# Mutating a minibinder against a Bacteroidota VOC domain-containing protein

The target was a VOC domain-containing protein from Bacteroidota.

Target sequence: MAIELVNWVEIPVQNMVRARKFYEAVFEFSLADVEIDGVTYPCFPNKNDDGFSGALVQYDFTSPGRSGALVYFAASPDVATMLGRVLAAGGNIIRERTEIAPGFGYYALFEDSEGNTLALQGME

Starting minibinder: SLKRQARRVLRKAARLYKKKAGPGASMPKHSTRFRLYRRILRKFSSKKPGTLRVRITQEKNGKTLTVTMTFTLDANGDLTVTVT

Predicted starting complex, target first:
Amino acid sequence: MAIELVNWVEIPVQNMVRARKFYEAVFEFSLADVEIDGVTYPCFPNKNDDGFSGALVQYDFTSPGRSGALVYFAASPDVATMLGRVLAAGGNIIRERTEIAPGFGYYALFEDSEGNTLALQGME
Amino acid sequence: SLKRQARRVLRKAARLYKKKAGPGASMPKHSTRFRLYRRILRKFSSKKPGTLRVRITQEKNGKTLTVTMTFTLDANGDLTVTVT
Repeated sequence: MAIELVNWVEIPVQNMVRARKFYEAVFEFSLADVEIDGVTYPCFPNKNDDGFSGALVQYDFTSPGRSGALVYFAASPDVATMLGRVLAAGGNIIRERTEIAPGFGYYALFEDSEGNTLALQGME
Repeated sequence: SLKRQARRVLRKAARLYKKKAGPGASMPKHSTRFRLYRRILRKFSSKKPGTLRVRITQEKNGKTLTVTMTFTLDANGDLTVTVT
């Protein structure tokens, strides 16, 4: 079995209730609550229900912000539609839908409800 | 060994999870199973008897699905799992 370079992503949040609403609205999924010995991790379900790709977290050693790694989420159905959901859910657009190169799809940058800078990428 | 037992009980938990959760569902693989494997090792590396409970709550087909996995190390050093 091939091992993907990126195994897991954690998105720090300030307000978990607000963040849950944002992510569920933007990505149109229900976060799966994984509770381990009393600690709950709202996890991102994979499309085919074959695992989780990350979680919303509150740790004392990380916080929301625009520095560090930049995560590119897969856009569905397309970048522009997802940006609309970002705005409706209380986020901000940092960079509008931009073509990467002819035939290579589009990306955009946004700020989530917590102040993280993140990206979308898709063929549309 | 504890590592071998952890792998065995996680395979069993995955099978029981599928039975509990219904057709088309499976226990998350990769990162979630790896994190559970590491948590089992951390919890039981001292070989002190005890339990580790993992509860997964998901929305599927308009319904709330909750599955609880209880990993138990007994006094003989045997690791088992139940799924409810």

Every structure and binding outcome here was predicted by computation, not measured.

## Step 1: Ser31 to Pro, Arg39 to Gln

This pair was predicted to be neutral and was not kept. In the binder's loop, Pro31 lay against target Trp8, whereas serine had touched Asn7. Gln39, in the second helix, packed on target Ile36 as arginine had. The loop lost hydrogen bonds to target Asp49 and Asp50, perhaps offsetting its gains.

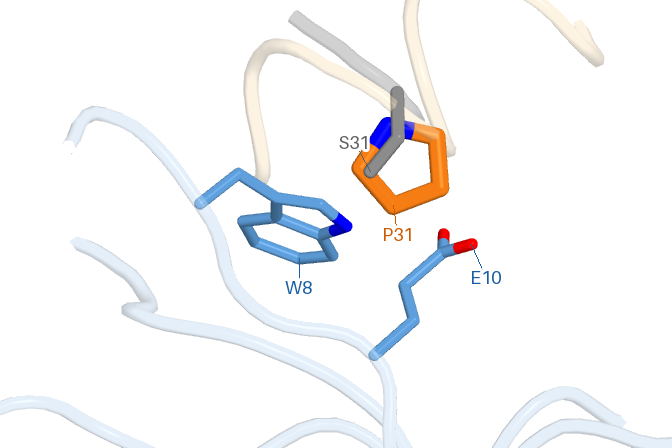
Ser31 to Pro near target Trp8 and Glu10, with the old side chain gray, the new one orange and target residues blue. Here and below, any dashes link polar atoms that lie close in one sampled model; the discussion ignores those that don't recur across predictions.

## Step 2: Lys29 to Leu, Arg35 to His, Arg53 to Ile

The ranking hardly moved, and the starting design stayed. Loop position 29 lost its backbone hydrogen bond to target Asp50, and His35 gave up arginine's contacts with target Trp8 and Glu10, so these seemed dispensable here. In the first strand, Ile53 preserved the backbone bond to target Asp37.

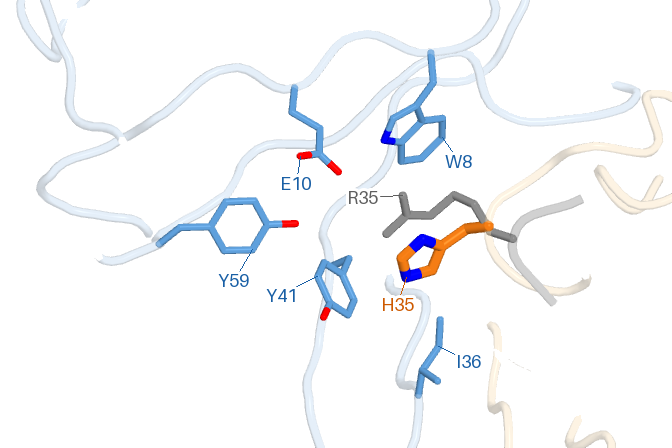
Arg35 to His, with target Trp8, Glu10, Ile36, Tyr41 and Tyr59.

## Step 3: Arg55 to Tyr, Glu59 to Lys

These strand mutations were predicted to be strongly deleterious and were dropped. The binder could no longer be placed reliably. Arg55 had held target Glu35 through backbone pairing, packing and a salt bridge, while Glu59 had rested on target Ser30. Tyrosine cannot supply that charge pair, a plausible cause, though Lys59 may have contributed.

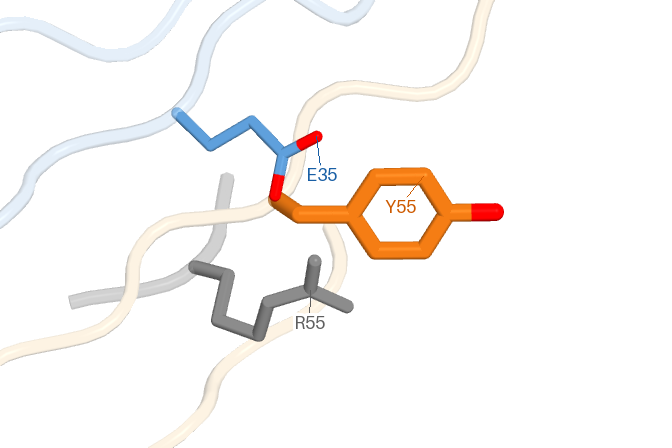
Arg55 to Tyr beside target Glu35.

## Step 4: Ser31 to Pro, Phe34 to Leu

The modelled interaction got stronger, making this the best design so far. Pro31 left target Asn7 for Trp8, Val34 and Cys43, a largely nonpolar patch suited to its ring. Neither residue at binder position 34 made steady contact. Since proline had brought no gain alongside Gln39, leucine may have helped indirectly, by letting the loop settle.

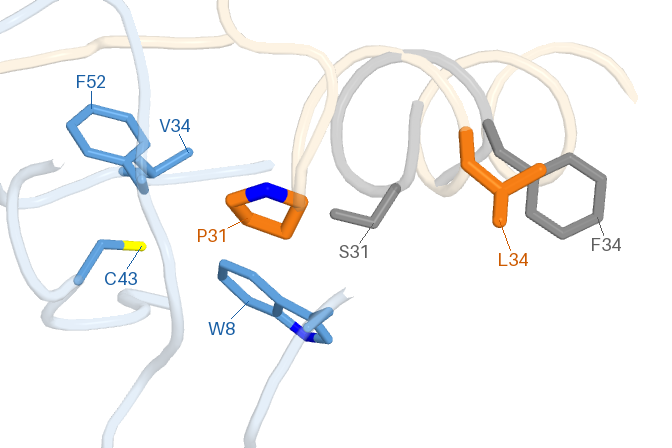
Ser31 to Pro and Phe34 to Leu, with target Trp8, Val34, Cys43 and Phe52.

## Step 5: Thr32 to Gly, Tyr37 to Leu

This variant ranked lower than the step 4 design and was discarded. Thr32 had only grazed target Val34, and glycine made no lasting contact; nor did either residue at helix position 37. The effect was probably indirect, as binder His30 left target Trp8 and Pro31 slipped off target Val34 and Cys43.

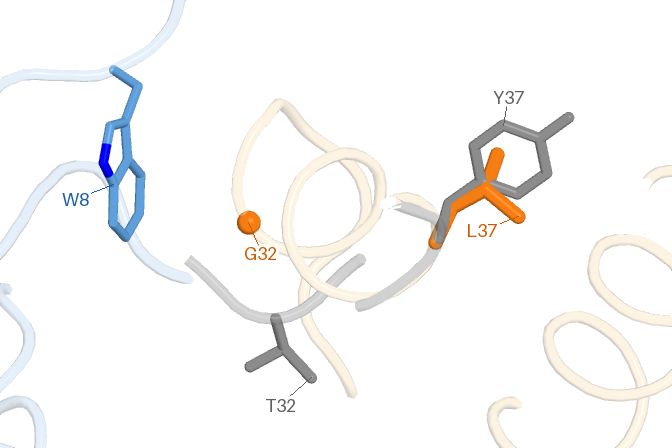
Thr32 to Gly and Tyr37 to Leu, with target Trp8.

## Step 6: Gly24 to Ala, Ile56 to Val, Gln58 to Tyr

Together these were predicted to weaken binding, so none was retained. Ala24 in the loop reached target Asp50. On the strand, Val56 kept target Val34 and added Phe52, while Tyr58 stayed on target Ala32. These additions apparently could not repay the same His30 and Pro31 losses seen in step 5.

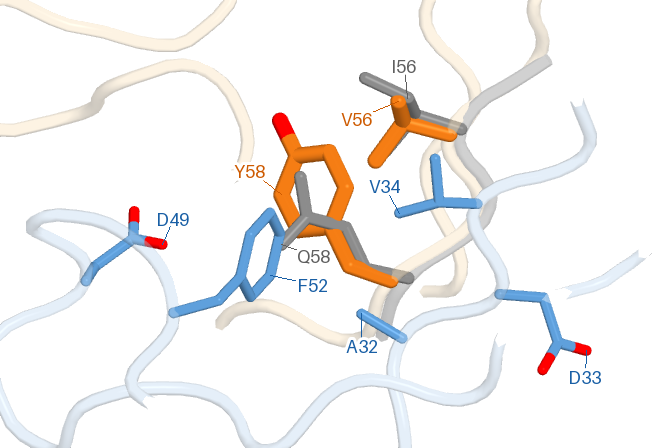
Ile56 to Val and Gln58 to Tyr, with target Ala32, Asp33, Val34, Asp49 and Phe52.

## Step 7: Pro31 to Phe, Arg39 to Leu

The pair was predicted to be harmful and was set aside. Phe31 covered target Trp8 and Val34 but missed Cys43, suggesting that a bigger ring was no substitute for proline's shape. Leu39 still touched target Ile36 but lacked arginine's hydrogen bond to its backbone.

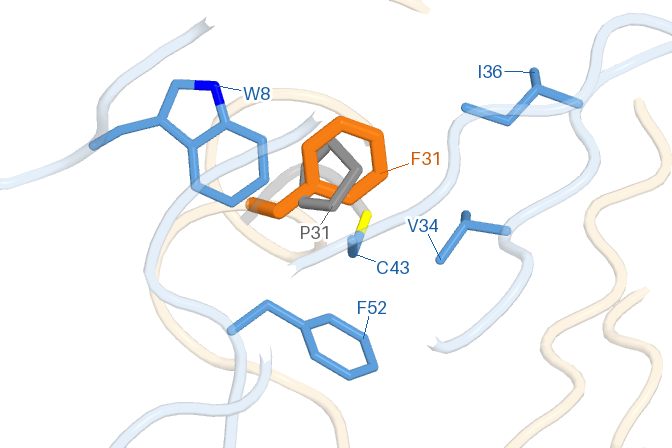
Pro31 to Phe, with target Trp8, Val34, Ile36, Cys43 and Phe52.

## Step 8: Pro28 to Leu, Pro31 to Ser

Replacing both prolines weakened the modelled interaction, and the step 4 design stood. Leu28 lost proline's packing on target Phe52. Ser31 abandoned the nonpolar patch, returning to target Asn7 and hydrogen-bonding to the Phe52 backbone. Proline restricts the backbone, so the loop may have lost rigidity as well as packing.

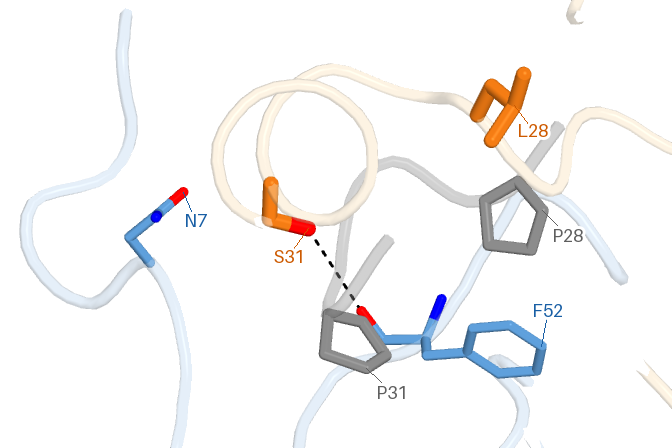
Pro28 to Leu and Pro31 to Ser, with target Asn7 and Phe52.

## Step 9: Pro31 to Lys, Lys43 to Phe, Lys60 to Ser

This design ranked far lower and was rejected. The binder shifted, and Lys31 retained only target Trp8, probably a poor use of a charged residue. Helix position 43 brushed target Asp37 before and after, while Ser60 on the strand lost lysine's faint contact with target Asp49. Both mutations removed positive charge near acidic residues.

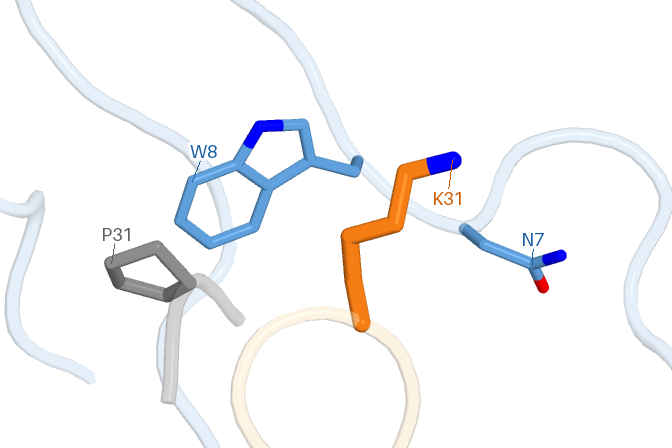
Pro31 to Lys, with target Asn7 and Trp8.

## Step 10: His30 to Met, Thr32 to Gly, Arg39 to Gln

These mutations were predicted to strengthen binding greatly, giving a new best design so far. The binder repositioned, and Met30 exchanged histidine's contacts with target Asn7 and Trp8 for packing on Phe52, a natural partner for its flexible nonpolar chain. Gly32 skimmed target Asn7 and Trp8, and Gln39 stayed on target Ile36 without arginine's hydrogen bond.

In this arrangement, binder Lys29 gained a salt bridge and backbone bond to target Asp50, and binder Leu34 nestled against target Trp8, Val34, Tyr41 and Phe52. Pro31 left target Val34 and Cys43. Gly32 and Gln39 had appeared earlier without benefit, which hints at Met30 or the combination, but no variant isolated the cause.

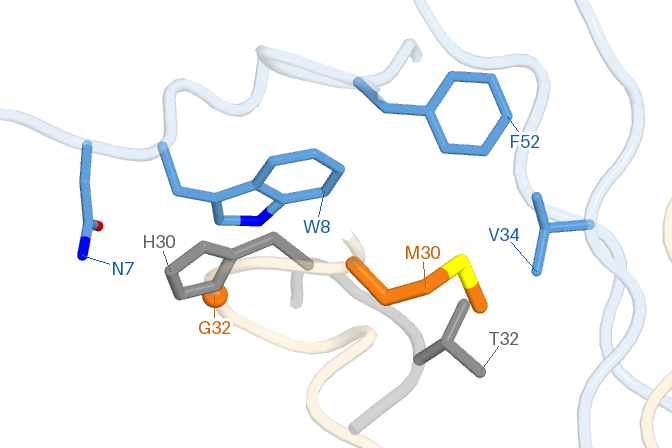
His30 to Met and Thr32 to Gly, with target Asn7, Trp8, Val34 and Phe52.

## Step 11: Pro28 to Lys, Gly32 to Leu, Lys60 to Ala

The modelled interaction became much weaker than in step 10, so these were dropped. Lys28 lost target Phe52, and Ala60 forfeited a salt bridge and hydrogen bond to target Asp49. Leu32 gained packing on target Trp8 and Val34, but its bulk may have displaced the loop: the binder moved, and Lys29 lost its backbone bonds.

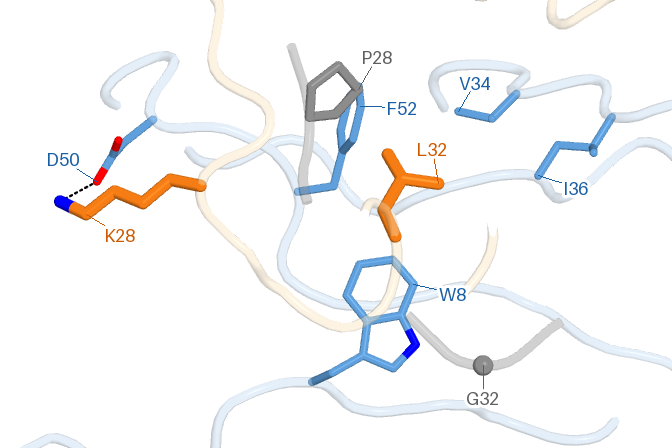
Pro28 to Lys and Gly32 to Leu, with target Trp8, Val34, Ile36, Asp50 and Phe52.

## Step 12: Met27 to Lys, Glu59 to Met

Predicted binding weakened sharply, and neither was kept. Loop residue Met27 had made no steady contact, whereas lysine brushed target Asp49, Asp50 and Gly51. Met59 rested on target Ser30 like glutamate. These small differences do not explain why the binder shifted, breaking Lys29's backbone bonds and pulling Met30 off target Phe52.

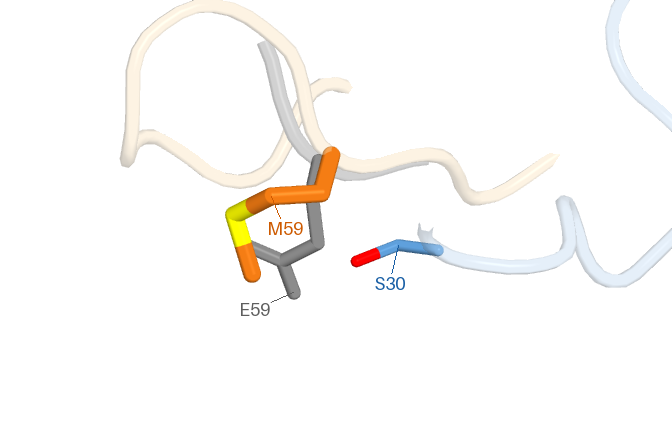
Glu59 to Met beside target Ser30.

## Step 13: Pro31 to Glu, Lys60 to Gln

This pair was predicted to be very harmful and was discarded. Glu31 surrendered proline's packing on target Trp8 and Phe52, merely grazing Asn7; a carboxylate is ill suited to that aromatic surface. Uncharged Gln60 lost target Asp49, and binder Lys29's salt bridge also broke.

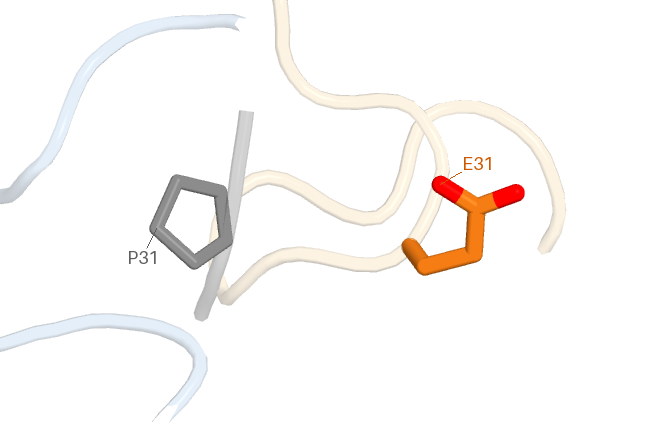
Close-up of Pro31 to Glu.

## Step 14: Gln39 to His, Arg53 to Thr

The mutations were predicted to be harmless but no improvement, so the step 10 design remained. His39 packed on target Ile36 like glutamine, and Thr53 kept the bond to target Asp37. That bond uses the backbone, which probably explains why both threonine and isoleucine were tolerated.

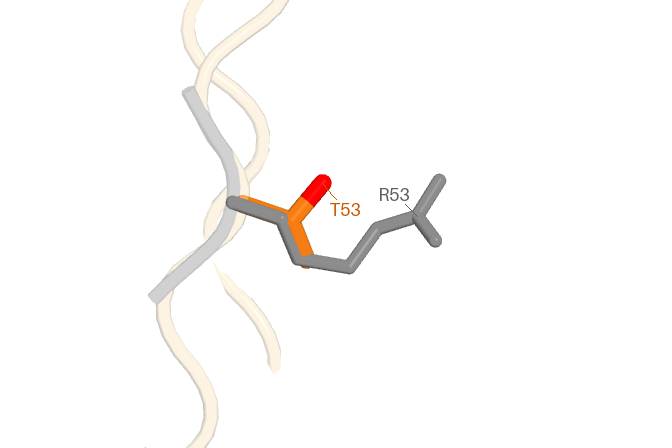
Close-up of Arg53 to Thr.

## Step 15: Gly32 to Tyr, Leu34 to Val

The variant ranked much lower and was not carried forward. Tyr32 spread over target Trp8, Val34, Tyr41 and Cys43, while the binder's shortened residue 34 lost all of leucine's packing. Tyrosine seemingly took over leucine's site at the loop's expense, as the binder moved and Lys29 let go of target Asp50.

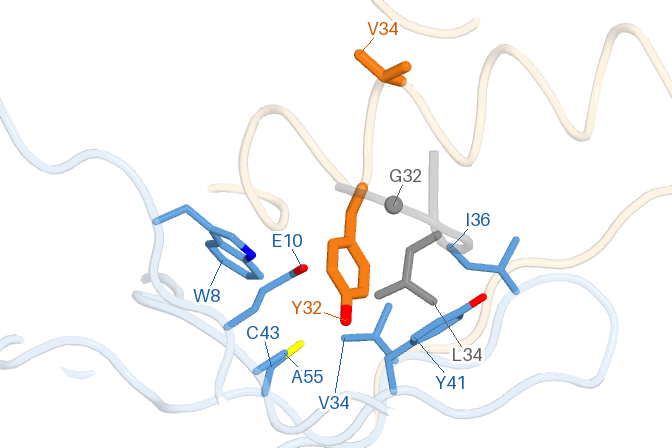
Gly32 to Tyr and Leu34 to Val, with target Trp8, Glu10, Val34, Ile36, Tyr41, Cys43 and Ala55.

## Step 16: Lys29 to Arg, Gln58 to Leu

These were predicted to be strongly deleterious and were rejected. Arg29 kept the backbone bonds to target Asp50 and Phe52 but lost the packing and salt bridge with Asp50, so charge alone apparently did not suffice. Leu58 touched target Ala32 in place of Phe52, and either change could have mattered.

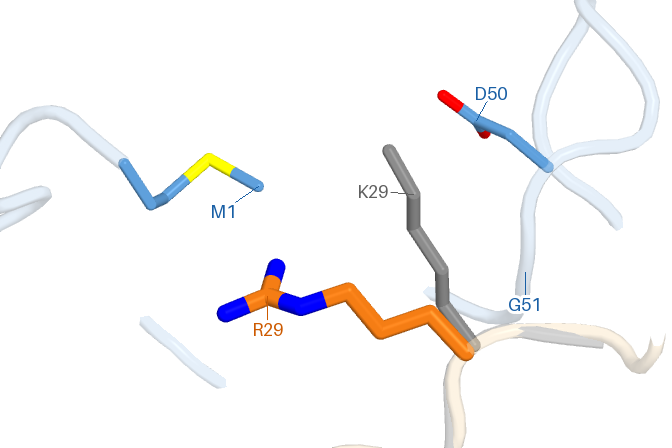
Lys29 to Arg, with target Met1, Asp50 and Gly51.

## The final design and what the target wants

The step 10 design was the overall best, ranking far higher than the start with a confidently predicted interface. It carried His30 to Met, Ser31 to Pro, Thr32 to Gly, Phe34 to Leu and Arg39 to Gln.

Final sequence: SLKRQARRVLRKAARLYKKKAGPGASMPKMPGRLRLYRQILRKFSSKKPGTLRVRITQEKNGKTLTVTMTFTLDANGDLTVTVT

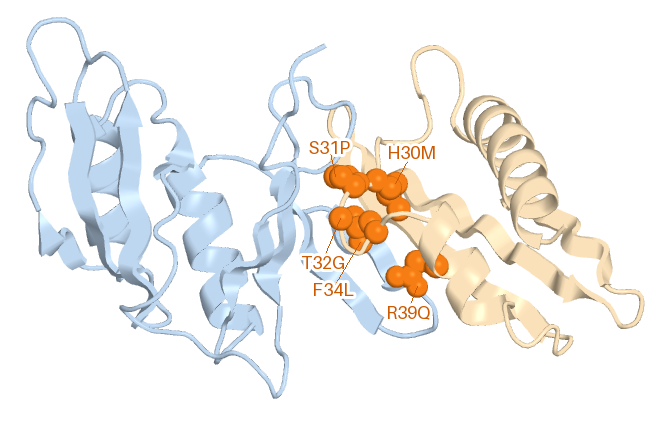
The final complex, with the target pale blue, the binder pale orange and mutated side chains as orange spheres.

The predictions favored a binder strand pairing through residues 53, 55 and 57 with target Asp37, Glu35 and Asp33, with nonpolar Val54 and Ile56 against target Ile36 and Val34. They also favored a loop whose Pro28, Met30, Pro31 and Leu34 covered the hydrophobic surface around target Trp8 and Phe52, with glycine at 32. Around these, binder Lys29, Arg33, Lys43, Arg55 and Lys60 supplied positive charges for target Asp50, Glu10, Asp37, Glu35 and Asp49, respectively. Binder positions 39 and 53 tolerated some variety.

Because mutations came in groups, the cautions are inferences: in this binder, avoid replacing the loop prolines, adding bulk at 32, shortening Leu34, or altering Lys29, Arg55 or Lys60. New contacts were generally a poor trade when they unseated the loop.